Student: The target is a DUF6487 domain-containing protein from Bacillota.

Target sequence: MKCPECGKECRKGFIEAKDSGSITQLFTSVIWYPEDEKDKMIRKNTVHLSLHGEGYYCDECMKVIGVFAEK

Starting antibody Fv: VH: QVQLVESGPEMRKPGESLKISCKTSGYTSDDNFIAWVRQLPGKGLQWMGIIYLYDGTARYHPSVQGHVTMSTDSSLTTAYLQWSSLKASDTGIYYCARLEVEPRGAEVFKSWGQGTLVTVSS VL: DIQLTQSPDSLAVSLGERATINCKSSQSLFDSKHGQNLLAWYQHKSGQPPKLLFFWASYRFSGVSDRFSGSGSGTDFTLTIDNLQAEDVALYYCQHTAQLPVNFGQGTKLEIK

In silico complex, binder last:
Amino acid sequence: MKCPECGKECRKGFIEAKDSGSITQLFTSVIWYPEDEKDKMIRKNTVHLSLHGEGYYCDECMKVIGVFAEK
Amino acid sequence: QVQLVESGPEMRKPGESLKISCKTSGYTSDDNFIAWVRQLPGKGLQWMGIIYLYDGTARYHPSVQGHVTMSTDSSLTTAYLQWSSLKASDTGIYYCARLEVEPRGAEVFKSWGQGTLVTVSS
Amino acid sequence: DIQLTQSPDSLAVSLGERATINCKSSQSLFDSKHGQNLLAWYQHKSGQPPKLLFFWASYRFSGVSDRFSGSGSGTDFTLTIDNLQAEDVALYYCQHTAQLPVNFGQGTKLEIK
């Protein structure tokens, strides 16, 4: 998939909301990591997402698309 | 296993600056929440604050807010605690501890540094 | 802020007997998300870092002797040490993780009578 802002090829990965407790929930809890780190015990290439930005809802697919910067 | 290694003992006079360190190993920076806990002479353990090493965000106990600063290095593996102006009442032992989330969601301080003795006297 | 008050400040107990340490919080420590009380117990011996004993009030951490037990809920918690041994001489602290700031109790010194 190509980046809509610069046209460069993007790496596939997964976005997750990290489970957190009372203390850790006060910090960033939404991450992206590359596909090849899905099952690793320790991930080295995790990106924390800034949760501010424009989002687009597709009524046909019932999905939201957004572009989020790294924090 | 995560390991926390603190910097060595320090001796200072009131009004001097100091920066002590806690080096972490065995985890990525995005997993590292490091707390500082001190024990002053004749007192119990006192939680001072916590820093998320990934982005440097720190939250302080009100009793030390404005007196100390927590920070990290560019590799995001070392936590620092620093004073711009030490007081004699800062004399004590300073521990770093890593906050860990157990598989069922419990937040615990399982891994601790060995402690750094800070002595502040005229 | 949530304050933790331990009682007693110190106690002396004979070898083989039971030591009881109480911790009272200024607010409930119950977390509805996990259905647990966010209270931990630590042992602190001179020259060593603190050692985790219990989390969630009653959950024993790995490697902790079954002579130790944690109990309580809401605002009232207890650490009990049965069949007291010489190696149990230490300071004991309760701690919450229910909000920032985190606080410890003031500590309880346990000695052999």

Which site are we considering?

Tutor: Target residues K18 to T28, which include a short helix, along with I42 to H48, E70 and K71. The structures, and every verdict on binding, are computed rather than measured. HC and LC mark the binder's heavy and light chains, each numbered sequentially.

Student: True or false: with HC T28E/E107V, the antibody binds less well than the start.

Tutor: The start, our first baseline, has no reliable pose, so its contacts are unknown. True, predicted binding falls. This mutant cannot be placed either, leaving the cause open.

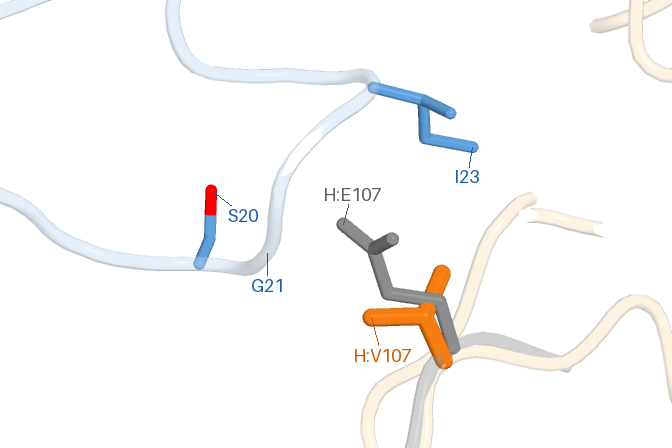
HC E107V near target S20, G21 and I23, with the old binder overlaid on the new pose, the old side chain gray, the new one orange and target residues blue. Dashes in these pictures mark polar contacts in a single prediction; the text goes by what most predictions agree on, which may be fewer bonds.

Student: Is HC F33Q/E107D with LC A98G expected to increase affinity?

Tutor: No, a decrease is expected, with no dependable pose to explain it.

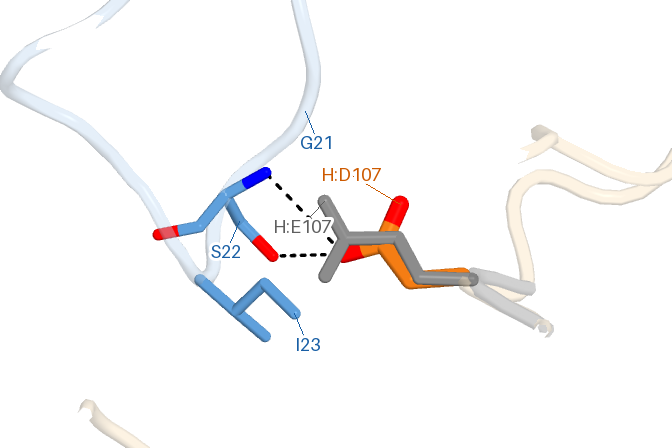
HC E107D near target G21, S22 and I23, with the old binder overlaid on the new pose.

Student: Does HC Y52N, in CDR-H2, impair binding?

Tutor: Yes, modelled binding is impaired. Losing the ring may matter, but the pose remains uncertain.

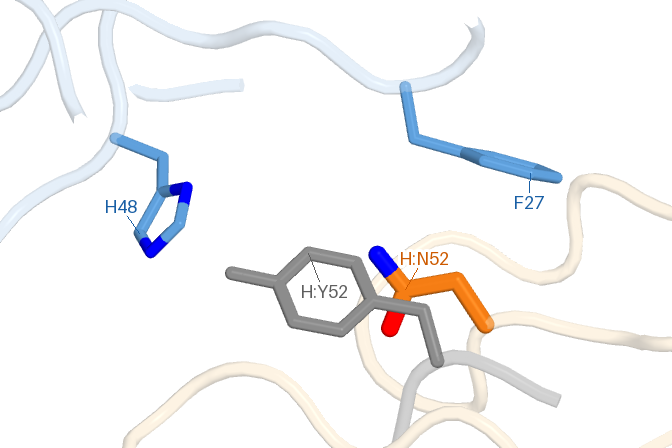
HC Y52N beside target F27 and H48.

Student: Suppose HC F33E/L99I were present. Would this be a poorer binder?

Tutor: Yes, a poorer one is predicted, again without trustworthy contacts.

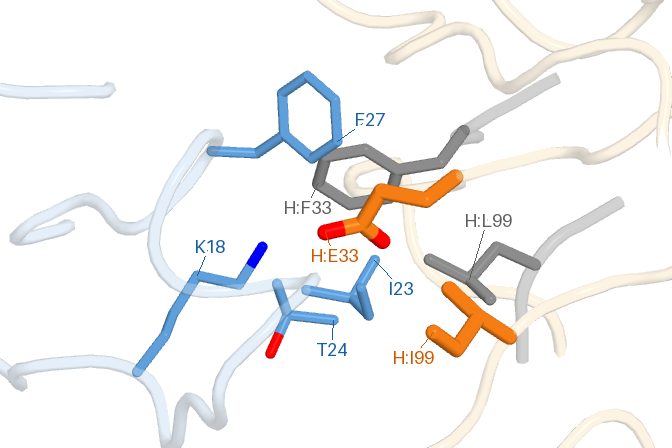
HC F33E/L99I with target K18, I23, T24 and F27.

Student: Is the HC T28S mutant going to bind worse?

Tutor: No, about equally in the model. This CDR-H1 serine makes no lasting target contact, and the baseline stays.

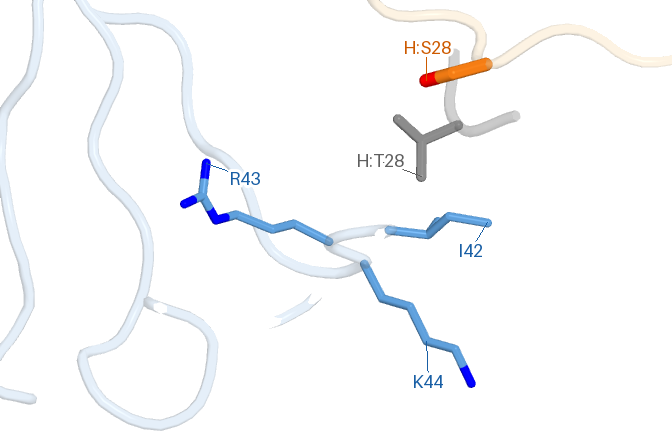
HC T28S near target I42, R43 and K44.

Student: True or false: HC F33T with LC L100H falls short of the baseline.

Tutor: False; predicted binding is similar and the pose unresolved. Neither substitution is kept.

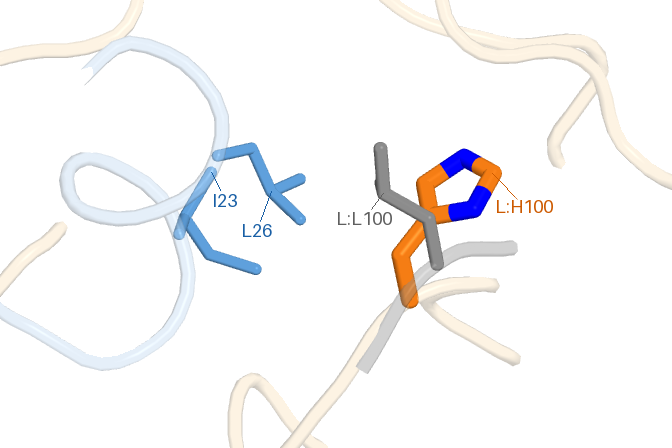
LC L100H near target I23 and L26.

Student: Is HC Y52F expected to increase affinity?

Tutor: Yes, a large increase is expected, making this the baseline. HC F52 rests against target F27, T28 and H48. Removing just the hydroxyl probably lets the ring settle there without burying a polar group.

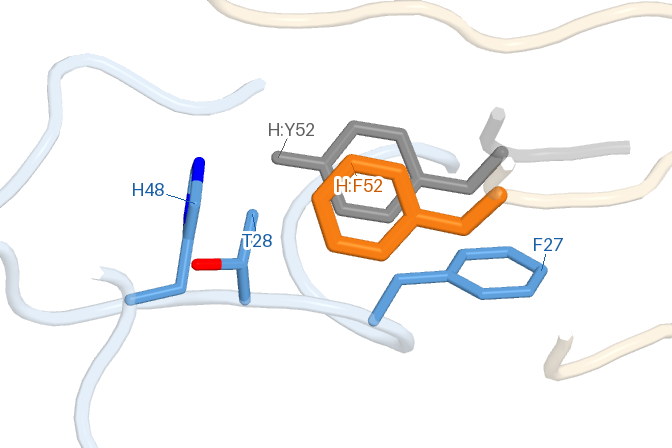
HC Y52F among target F27, T28 and H48.

Student: Does HC S29G/F52L impair binding?

Tutor: HC S29 hydrogen-bonds to the target's R43 backbone and touches K44, while HC F52 has the contacts just described. Yes, predicted binding drops sharply, and the pose becomes unreliable. Leucine may replace the flat ring poorly, though the substitutions are not separated here.

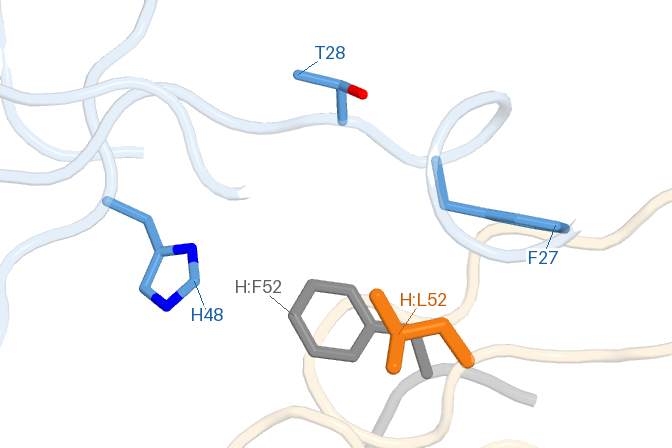
HC F52L with target F27, T28 and H48.

Student: Suppose we had HC F52Q/Y54R/R59Y. Would binding be poorer?

Tutor: Alongside HC F52, HC Y54 lies against target H48, E70 and K71, hydrogen-bonding to E70 and the H48 backbone. HC R59 leans on target F27. Yes, far poorer by prediction. HC Q52 keeps only target F27, HC R54 keeps only H48, and HC Y59 shifts to L26. New polar contacts elsewhere apparently cannot make up for the two lost rings.

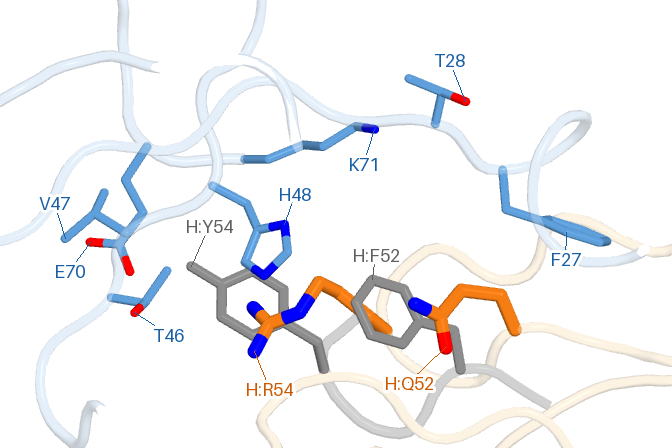
HC F52Q/Y54R with target F27, T28, H48, E70 and K71.

Student: Is HC D30N/T57E going to bind worse?

Tutor: HC D30 hydrogen-bonds to target T46, and HC T57 touches target F27. No, it is predicted to bind better and becomes the baseline. HC N30 nestles against target T46, bonding to its backbone and to H48, which loses its bond to HC D31. HC E57 still touches F27. An amide both donates and accepts hydrogen bonds, which may help, but either substitution could be responsible.

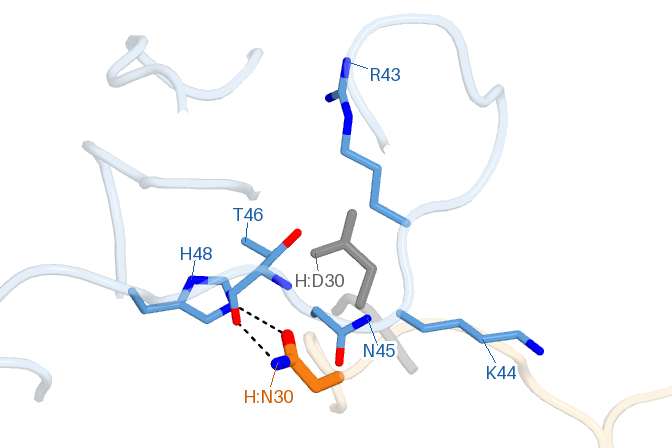
HC D30N beside target T46 and H48.

Student: True or false: HC T28A/D55N weakens binding.

Tutor: HC T28 grazes target I42 and K44; HC D55 forms a salt bridge with target K71. False; computed binding holds, and the baseline stays. HC A28 only brushes I42, and HC N55 only brushes K71, suggesting that the bridge is dispensable.

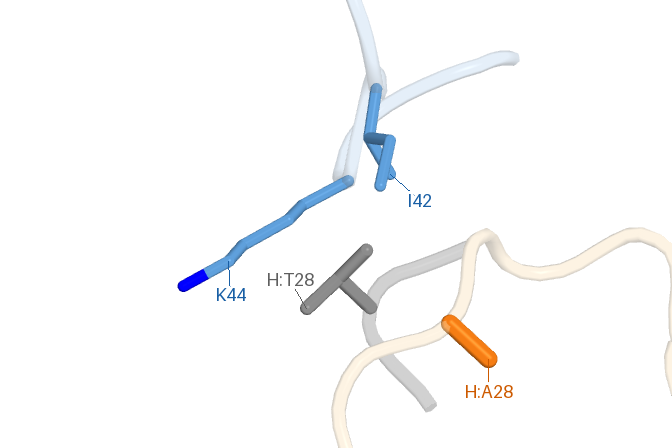
HC T28A near target I42 and K44.

Student: Should we expect higher affinity from HC F33L with LC H34R?

Tutor: HC F33 sits against target T24 and F27, while LC H34 scarcely reaches target D19. Yes, an increase is expected, and both are kept. HC L33 preserves that packing. LC R34 forms a salt bridge with target D19 and bonds to the D19 and S20 backbones, as LC K33 loses its S20 bond. Arginine's reach and charge plausibly suit this acidic spot, though leucine may contribute.

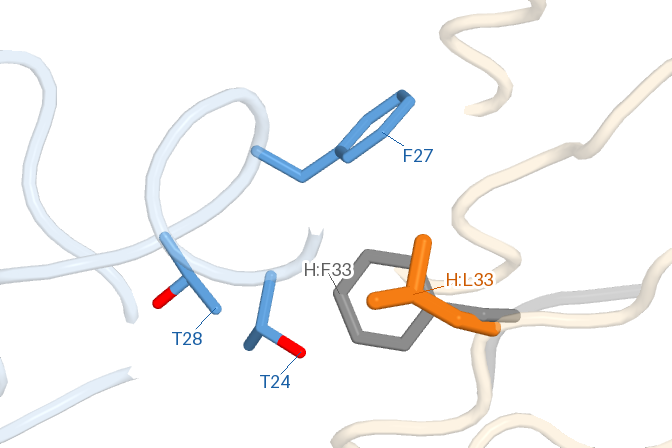
HC F33L beside target T24, F27 and T28.

Student: Does the reversal HC F52Y impair binding?

Tutor: HC F52 now contacts target F27, T28, H48 and K71. Yes, predicted binding suffers. Tyrosine trades packing against H48 for a hydrogen bond, and HC N30 loses its packing with target T46. The hydroxyl seems to cost more in fit than its bond repays.

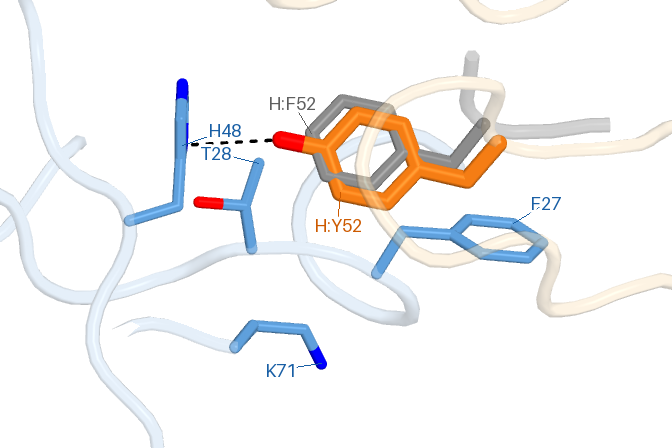
HC F52Y among target F27, T28, H48 and K71.

Student: Suppose HC S29G/V101E/P103Y were present. Would the binder be poorer?

Tutor: HC S29 now just skims target I42 and R43, HC V101 skims target T24, and HC P103 has no stable partner. No, a better one is predicted, and it becomes the baseline. HC E101 meets target S20 and bonds to the G21 backbone, while HC G29 makes only glancing contact and HC Y103 none that persists. HC R104 gains a salt bridge to target D19, though LC R34 loses its D19 backbone bond. A closer CDR-H3 hold on this loop may explain the gain, but no substitution is isolated.

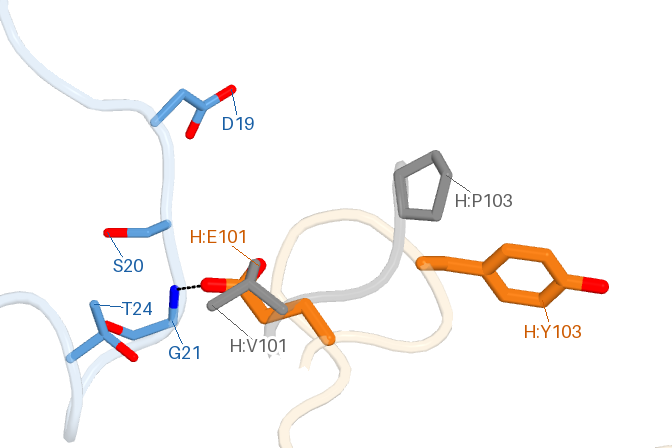
HC V101E/P103Y with target D19, S20, G21 and T24.

Student: Will HC T28D with LC L100Y bind worse?

Tutor: HC T28 brushes target I42 to K44, and LC L100 lies against target I23 and L26. No, about equally by prediction, so neither is kept. HC D28 stays peripheral, and LC Y100 retains only L26, suggesting some tolerance at this edge.

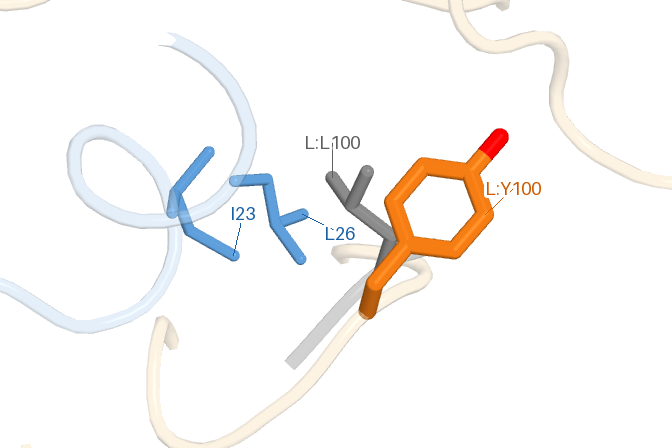
LC L100Y beside target I23 and L26.

Student: True or false: with HC N30S/E107L, binding no longer matches the baseline.

Tutor: HC N30 bonds to target T46 and H48. HC E107 touches target G21 and I23 and hydrogen-bonds to the backbone of S22, I23 and T24, plus the T24 side chain. True, predicted binding is far weaker, with no credible pose. Glutamate probably caps the exposed amides at the helix's start, which leucine cannot do, though shortening HC N30 may also hurt.

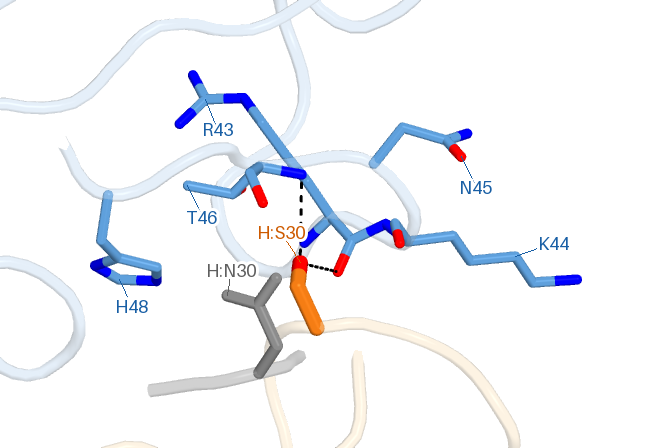
HC N30S near target T46 and H48.

Student: Is HC G29N with LC R34F expected to increase affinity?

Tutor: HC G29 grazes target I42 to K44; LC R34 pairs with target D19 and bonds to the S20 backbone. No, a decrease is expected. HC N29 gains packing with I42 and a bond to the R43 backbone, but LC F34 merely rests on S20. Losing arginine's polar contacts probably outweighs those gains.

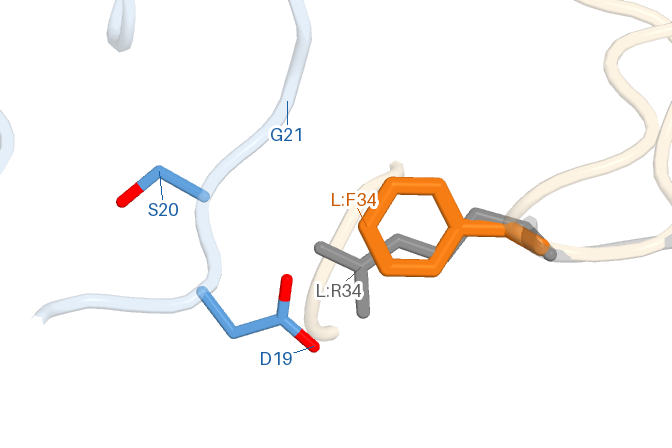
LC R34F beside target D19, S20 and G21.

Student: Which design is best overall?

Tutor: The one carrying HC S29G/D30N/F33L/Y52F/T57E/V101E/P103Y and LC H34R. Its interface is confidently modelled, and its predicted binding far exceeds the start's.

Its sequence: VH: QVQLVESGPEMRKPGESLKISCKTSGYTGNDNLIAWVRQLPGKGLQWMGIIFLYDGEARYHPSVQGHVTMSTDSSLTTAYLQWSSLKASDTGIYYCARLEEEYRGAEVFKSWGQGTLVTVSS VL: DIQLTQSPDSLAVSLGERATINCKSSQSLFDSKRGQNLLAWYQHKSGQPPKLLFFWASYRFSGVSDRFSGSGSGTDFTLTIDNLQAEDVALYYCQHTAQLPVNFGQGTKLEIK

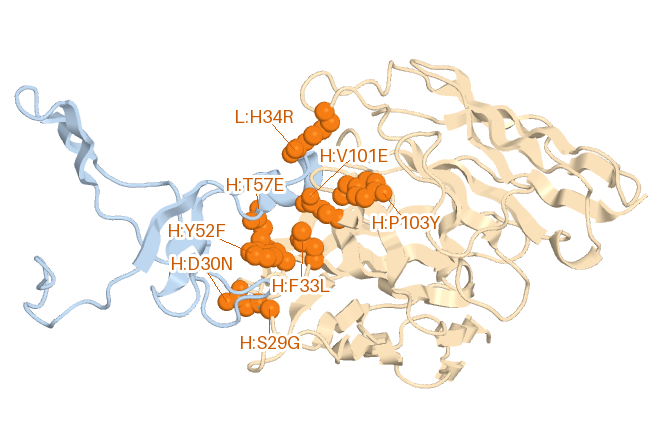
The final complex, with the target pale blue, the binder pale orange and side chains that differ from the start as orange spheres.

Student: What does this target want from a binder?

Tutor: Most clearly, the predictions favor phenylalanine at HC 52, a nonpolar ring against target F27, T28 and H48. Evidence from combined substitutions also supports tyrosine at HC 54 for target H48, E70 and K71, an amide at HC 30 for T46 and H48, and glutamates at HC 101 and 107 for the backbone from G21 to T24. Positive side chains at LC 33, LC 34 and HC 104 surround target D19, while leucines at HC 33, HC 99 and LC 100 cover the helix.

HC 28 looks tolerant. The predictions argue against adding a hydroxyl or removing the ring at HC 52 and, less certainly, against replacing HC Y54, shortening HC E107 or making it hydrophobic, and giving up the charge of LC R34.